The target was a putative Fis-like DNA-binding protein from Gammaproteobacteria: MNTEALLRKVEPVTDSSEQNNLLTPSESSQTLRDSVEKALQNYFDHLDGQPVVDIYDMVLSEVEAPLLETVMKYTRDNQTKASIVLGLNRGTLRKKLKQYGML

The starting binder was an antibody Fv: VH: EVQLVESGAEVKKPGSSVKVSCKASGDSFGEDIISWVRQAPGQGLEWMGGIIPGYDVTNYAQKFQGRVTITADESTSTAYMELSSLRSEDTAVYYCAREYEVYHEESGETIEDTVWGQGTTVTVSS VL: QSALTQPASVSGSLGQSVTISCTGSSSDMSDSAIISWYQQHPGKAPNLMIYDSIRISGVSNRFSGSKSGNTASLTISGLQAEDEADYYCSSDGENATVVFGGGTKLTVL

Predicted starting complex, target first:
Amino acid sequence: MNTEALLRKVEPVTDSSEQNNLLTPSESSQTLRDSVEKALQNYFDHLDGQPVVDIYDMVLSEVEAPLLETVMKYTRDNQTKASIVLGLNRGTLRKKLKQYGML
Amino acid sequence: EVQLVESGAEVKKPGSSVKVSCKASGDSFGEDIISWVRQAPGQGLEWMGGIIPGYDVTNYAQKFQGRVTITADESTSTAYMELSSLRSEDTAVYYCAREYEVYHEESGETIEDTVWGQGTTVTVSS
Amino acid sequence: QSALTQPASVSGSLGQSVTISCTGSSSDMSDSAIISWYQQHPGKAPNLMIYDSIRISGVSNRFSGSKSGNTASLTISGLQAEDEADYYCSSDGENATVVFGGGTKLTVL
Repeated sequence: MNTEALLRKVEPVTDSSEQNNLLTPSESSQTLRDSVEKALQNYFDHLDGQPVVDIYDMVLSEVEAPLLETVMKYTRDNQTKASIVLGLNRGTLRKKLKQYGML
Repeated sequence: EVQLVESGAEVKKPGSSVKVSCKASGDSFGEDIISWVRQAPGQGLEWMGGIIPGYDVTNYAQKFQGRVTITADESTSTAYMELSSLRSEDTAVYYCAREYEVYHEESGETIEDTVWGQGTTVTVSS
Repeated sequence: QSALTQPASVSGSLGQSVTISCTGSSSDMSDSAIISWYQQHPGKAPNLMIYDSIRISGVSNRFSGSKSGNTASLTISGLQAEDEADYYCSSDGENATVVFGGGTKLTVL
């Protein structure tokens, strides 16, 4: 249905890096934002003259698929638990899982 | 394997409250959804709300928001629905239902199945 | 309204097929909504028959569910006397609330 809610820009950490623990870095690691930006830069750098169109859904799906996969693994394939972790209703989760072949 | 047993019938006066219990058997009480659905005499089904006991996550139908409270006690595997400020229109059978995940071999999907309590008749009259 | 619209009654002869419709708003019938069908015999609790267009295990293969646009359908083929009951659709939608249809009384002639 709507990958936009999952891929909304994470609100900036106001007080503490603990509130941004999704990507608590080690010495040379990056935040999720940094990783997406770097991947896009590499993508743009390697187009070899091809036009760039319709990348919104492509980019969002590259983030959403591992998000869903990781959360489903974390919840041992329990959709109710995964829906709580993700903040999605069950039907939205089921639709997204089906789209990625994970249902 | 999963059974739900509800508390007994109740007769209440307008303005009072009723609290119906729903005791679940089997494992995974905290991981399943316990829903409350009522049915007035000769009428259809009406969803009131639900809870995921292990997370204490509740959702209520807008119609009942402010009058209904759904809780759960994992130590006794029991869910409760309390409806306040009772009116004669609240006369109904109150069902609890437990939604639990099962693998559905023919589709290859995990879906939810549901088991229902026997229903609790609540009569609101003067 | 958030209510799902079902016909009040449907009838069919033994051995025939009937289809019960369930129509709702675009939000109640969205691709993210889970549509379920319940059967209720008199004096009994409802029984889940169809979840997200998937027939529950143990339910006769004479029952099938589908959804197109804002309408879900329950089809019962090879009607038998025990199919005479009330049938409800429900939607578990995007706002994590559930709504039921008004119910359809199926009479087997």

The site ran from target N78 to Q99 and was mostly helical. It offered nonpolar surface at I84, a loop at G87 to N89, and a basic stretch including R90, R94, K95, K96 and K98. Binder residues are marked heavy or light throughout, and unmarked residues belong to the target. Numbering is sequential along each chain and follows no antibody scheme. All structures and binding outcomes here were predicted, and none was measured.

The starting Fv served as the first working design. With the framework mutation light Y51→Q, computed binding went down. The tyrosine had hydrogen-bonded to R90, and the mutant could not be placed reliably on the target. Glutamine can also form hydrogen bonds, so the ring's reach or rigidity may have mattered.

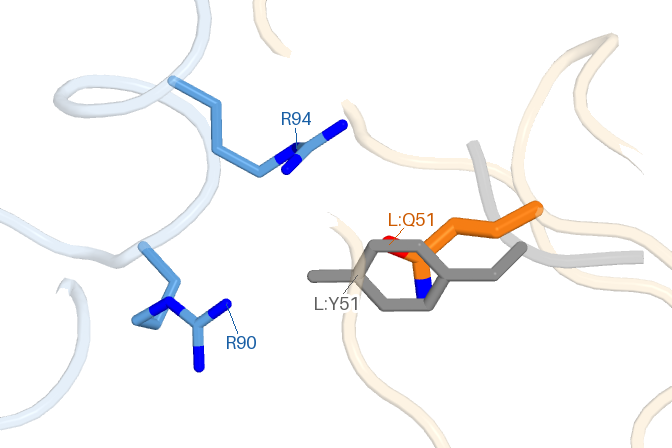
Light Y51→Q is laid onto the earlier pose near target R90 and R94, with the old side chain gray, the new one orange and target residues blue. Here and below, any dashes link polar atoms that lie close in one sampled model; the text goes by what most predictions agree on, which may be fewer bonds.

Heavy E109→Q, in CDR-H3, left computed binding about the same. Salt bridges to R94 and K98 gave way to a hydrogen bond with R94, while contact with L103 remained. Heavy E101 lost its bridge to R90, but heavy E99 now paired with R90 and light D52 with K98, which may have compensated. The glutamate was retained.

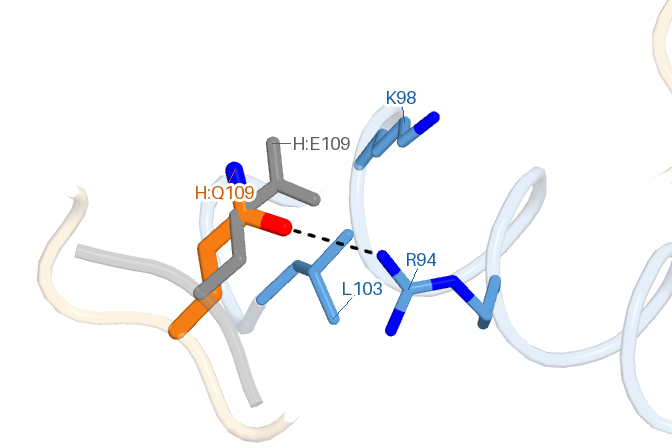
Heavy E109→Q is shown with target R94, K98 and L103.

Computed binding also held steady with light I54→L in CDR-L2, which was not kept. Either isomer only grazed R94, so there was probably little to gain or lose.

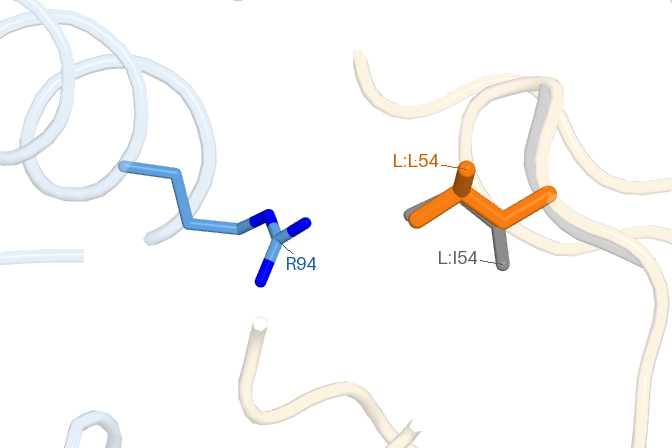
Light I54→L appears beside target R94, with the old binder laid onto the new pose.

The next design, light E94→Q in CDR-L3, made no real difference to computed binding and was set aside. The glutamate had only brushed N89. The pose shifted, and the neutral glutamine found no lasting partner.

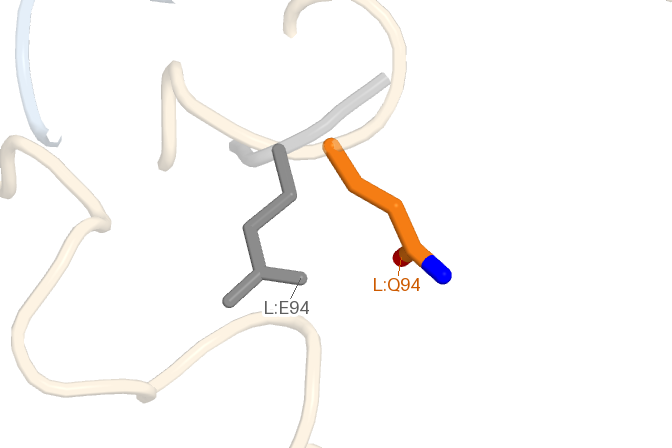
Light E94→Q is shown in the new pose, with no target residue close enough to draw.

With light S32→T in CDR-L1, computed binding stayed level and the working design was unchanged. Serine had both touched T92 and hydrogen-bonded to it. Threonine kept only the packing, suggesting that this hydrogen bond was worth little.

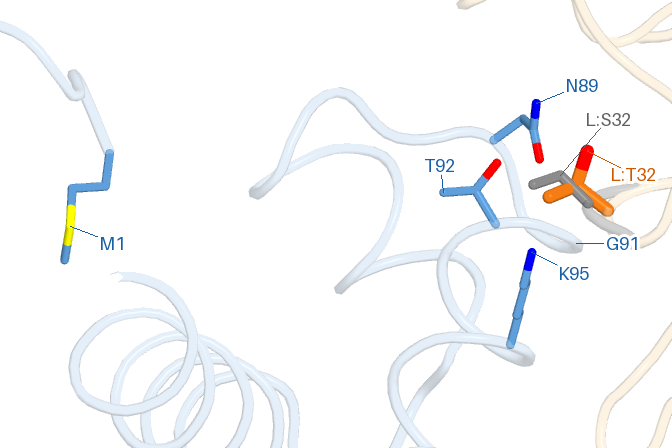
Light S32→T is shown among target M1, N89, G91, T92 and K95.

Computed binding went down sharply for heavy Y55→S/light Y51→H/light E94→I. Heavy Y55, in CDR-H2, had rested against K81 and I84, light Y51 had bonded to R90, and light E94 had skimmed N89. No dependable pose emerged for the mutant. Losing the tyrosines was a plausible cause, but the mutations' effects could not be separated.

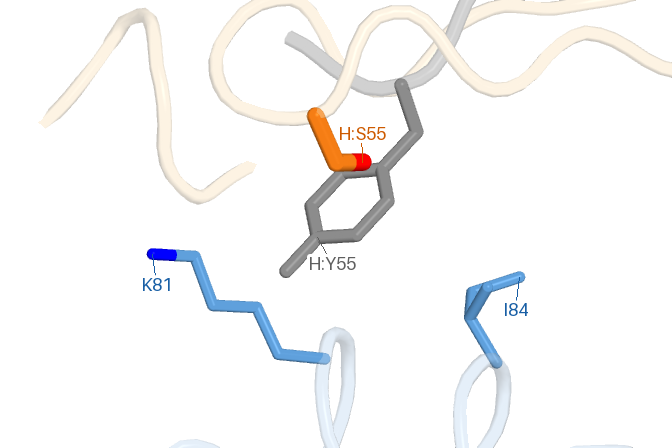
Heavy Y55→S is shown with target K81 and I84.

Light Y51→T alone also sent computed binding far down. The hydrogen bond to R90 again gave way to an uncertain pose. Threonine retains a hydroxyl but holds it much nearer the backbone, so this result, like the glutamine one, suggested a need for tyrosine's long aromatic frame.

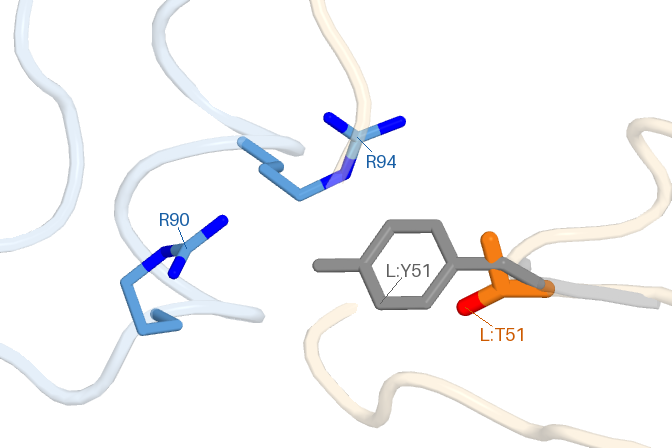
Light Y51→T is laid onto the earlier pose beside target R90 and R94.

With light S32→W, computed binding went up greatly, and this became the working design. Where serine had reached only T92, tryptophan lay against K95, K96 and Q99, with a backbone hydrogen bond to T92. Lysines have long hydrocarbon stems beneath their charges, and the broad indole ring probably benefited from covering them. The pose shifted too. Heavy E31 left K81 and gained a backbone hydrogen bond to R90, heavy Y55 gained contact with T80, and heavy V57 met I84.

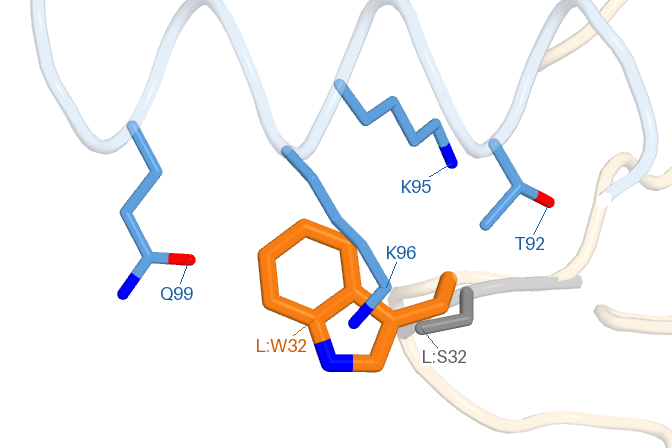
Light S32→W is shown in the new pose with target T92, K95, K96 and Q99.

On that background, light G93→Y in CDR-L3 brought computed binding down and was dropped. Glycine had made a backbone hydrogen bond to N89, whereas tyrosine, in a shifted pose, merely grazed M1 and N89. Light D92 gained a hydrogen bond to N89, but light E94 lost its backbone pairing with N89 and its contact with T92. The loop, as it then stood, seemed to accommodate the ring poorly.

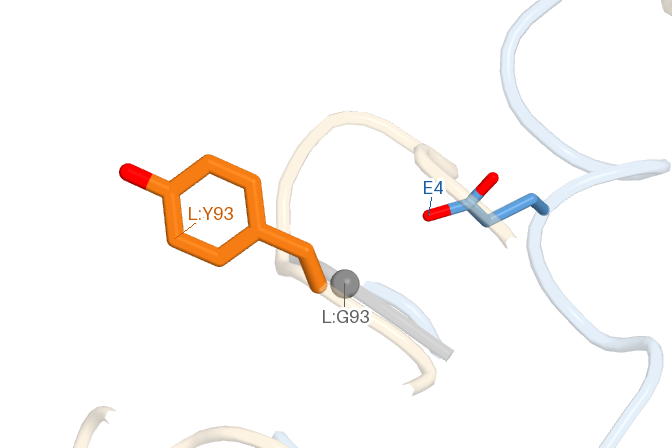
Light G93→Y is shown in the new pose with target E4.

Heavy Y55→D/light W32→S/light G93→Q drove computed binding far down. The heavy-chain tyrosine had bonded to N78 and covered T80, K81 and I84, while aspartate hardly reached K81. Serine touched only T92, and glutamine lacked glycine's backbone bond to N89. The pose moved, and with several patches disturbed at once, no single mutation could be blamed.

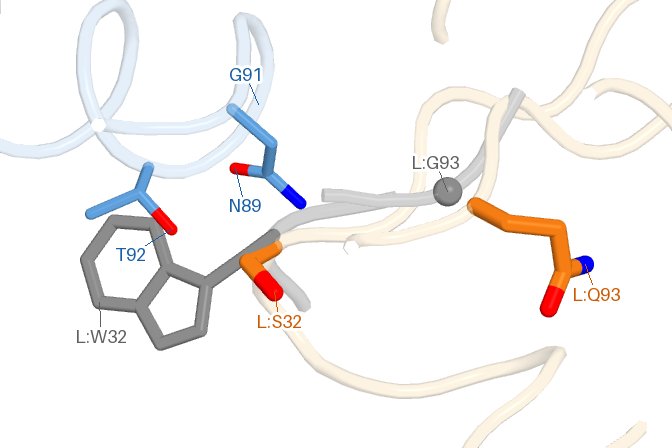
Light W32→S/light G93→Q is shown in the new pose with target N89, G91 and T92.

Computed binding went up with light G93→Y/light E94→L/light N95→V, giving a new working design. This time light Y93 nestled against L88 and T92 and paired backbone to backbone with N89. Light L94 gave up its predecessor's pairing with N89 and made only glancing contacts. Light V95, replacing an asparagine that scarcely met G87, packed against I84, G87 and L88 and bonded to the G87 main chain.

The same tyrosine had lowered computed binding alone, so context mattered. Together, the mutations probably gave CDR-L3 a nonpolar face suited to I84 and L88, though none could take sole credit.

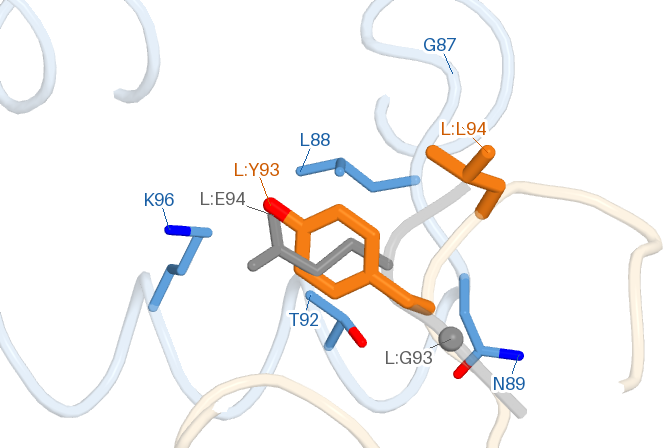
Light G93→Y/light E94→L is shown with target G87, L88, N89, T92 and K96.

The reversion light W32→S took computed binding steeply down. Serine hydrogen-bonded to T92 but lost the contacts with K95, K96 and Q99. The pose shifted, with heavy E31 returning to K81 and heavy Y55 leaving T80. The tryptophan thus appeared to help orient the whole Fv, even with the rebuilt CDR-L3, and it stayed.

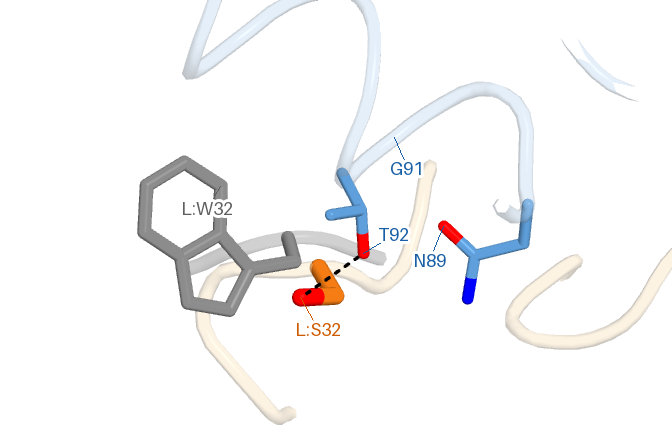
Light W32→S is shown in the new pose near target N89, G91 and T92.

For heavy E112→L in CDR-H3, computed binding went down by a wide margin. The glutamate had formed salt bridges with R90 and R94, and the leucine mutant had no trustworthy placement. A nonpolar side chain cannot balance neighboring arginines, which likely explained the loss.

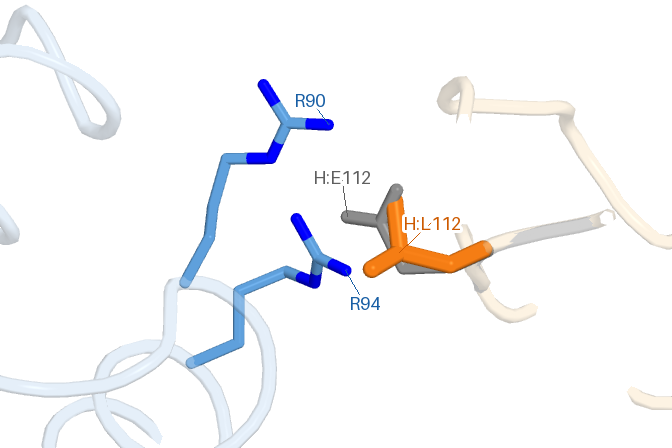
Heavy E112→L is laid onto the earlier pose beside target R90 and R94.

Heavy Y100→F, in the same loop, left computed binding essentially unchanged and was not adopted. Either ring made only faint contact with R90, so the hydroxyl seemed dispensable.

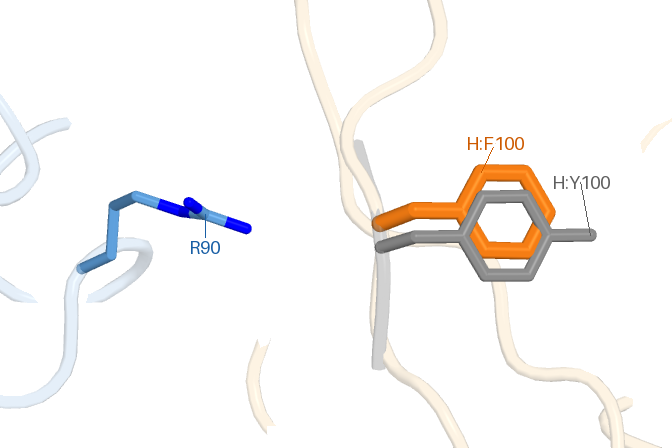
Heavy Y100→F is shown beside target R90.

Computed binding was likewise flat for light I34→V in CDR-L1. The shorter side chain kept contact with G91 but lost K95, while light Y51 gained a hydrogen bond to R94, perhaps an even trade. The working design retained isoleucine.

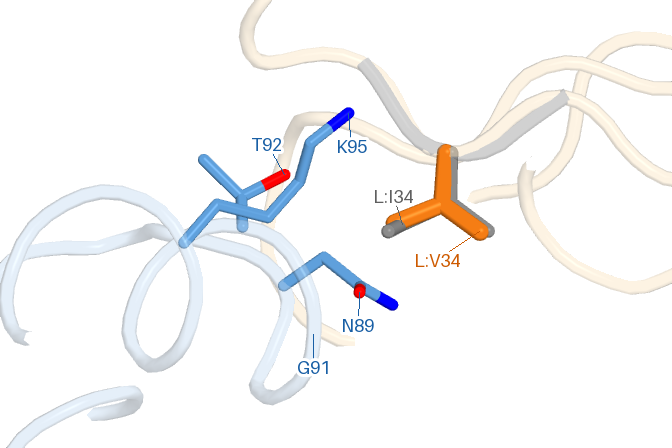
Light I34→V is shown with target N89, G91, T92 and K95.

Light D92→E in CDR-L3 moved computed binding up and was carried forward. Aspartate had simply rested against N89, and glutamate added a hydrogen bond to that contact. Since the charge was the same, the extra methylene probably supplied the reach needed to engage the asparagine.

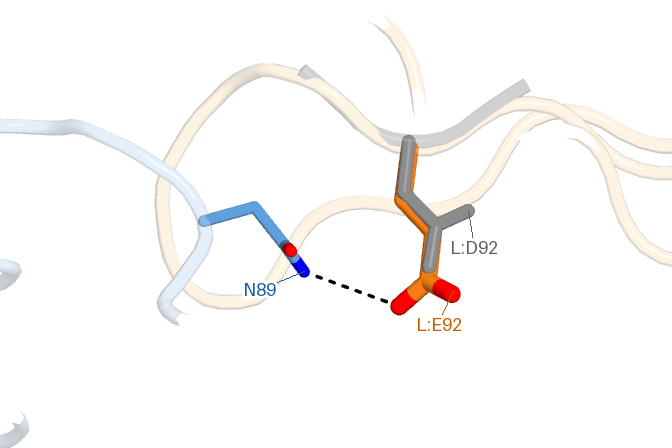
Light D92→E is shown beside target N89.

With light W32→S/light Y93→L/light L94→E, computed binding went far down. Serine again reached only T92. Leucine kept a backbone bond to N89 but lacked tyrosine's packing against L88 and T92, and glutamate only skimmed N89. The pose shifted much as it had with light W32→S alone, so that reversion could have explained much of the drop.

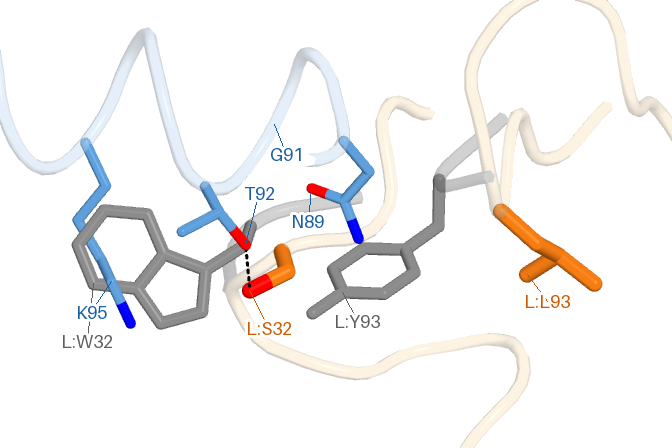
Light W32→S/light Y93→L is shown in the new pose with target N89, G91, T92 and K95.

The best design overall carried the light-chain mutations S32→W/D92→E/G93→Y/E94→L/N95→V and an unchanged heavy chain. Its computed binding was far above that of the starting Fv, and its interface was predicted with confidence.

Its sequence was: VH: EVQLVESGAEVKKPGSSVKVSCKASGDSFGEDIISWVRQAPGQGLEWMGGIIPGYDVTNYAQKFQGRVTITADESTSTAYMELSSLRSEDTAVYYCAREYEVYHEESGETIEDTVWGQGTTVTVSS VL: QSALTQPASVSGSLGQSVTISCTGSSSDMSDWAIISWYQQHPGKAPNLMIYDSIRISGVSNRFSGSKSGNTASLTISGLQAEDEADYYCSSEYLVATVVFGGGTKLTVL

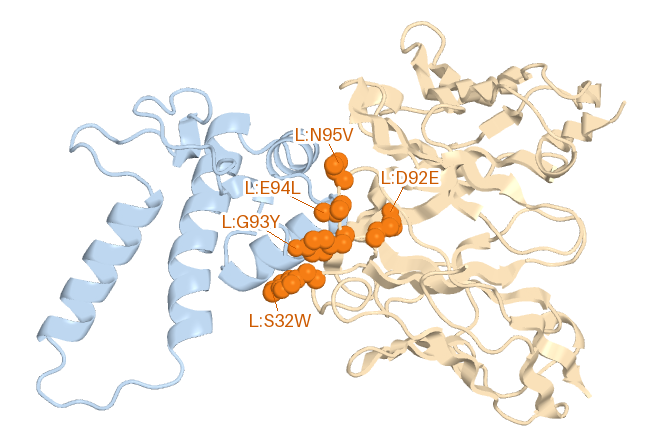
The final complex is shown with the target pale blue, the binder pale orange and the side chains that differ from the start as orange spheres.

Against this target, the predictions favored tryptophan at light 32, lying across K95, K96 and Q99, and an acid at heavy 112, facing R90 and R94. Heavy E101, heavy E109 and light D52 also paired with the basic stretch, although the charge at heavy 109 was dispensable in the starting Fv. Along the target loop, the preferred arrangement was glutamate at light 92 with tyrosine, leucine and valine together at light 93 to 95, combining hydrogen bonds with nonpolar packing. Heavy I52, heavy Y55 and heavy V57 covered I84, though none was tested alone.

The predictions disfavored serine at light 32, leucine at heavy 112, glutamine or threonine in place of light Y51, and tyrosine at light 93 without its accompanying mutations. Conservative swaps at positions that only grazed the target left computed binding about where it was.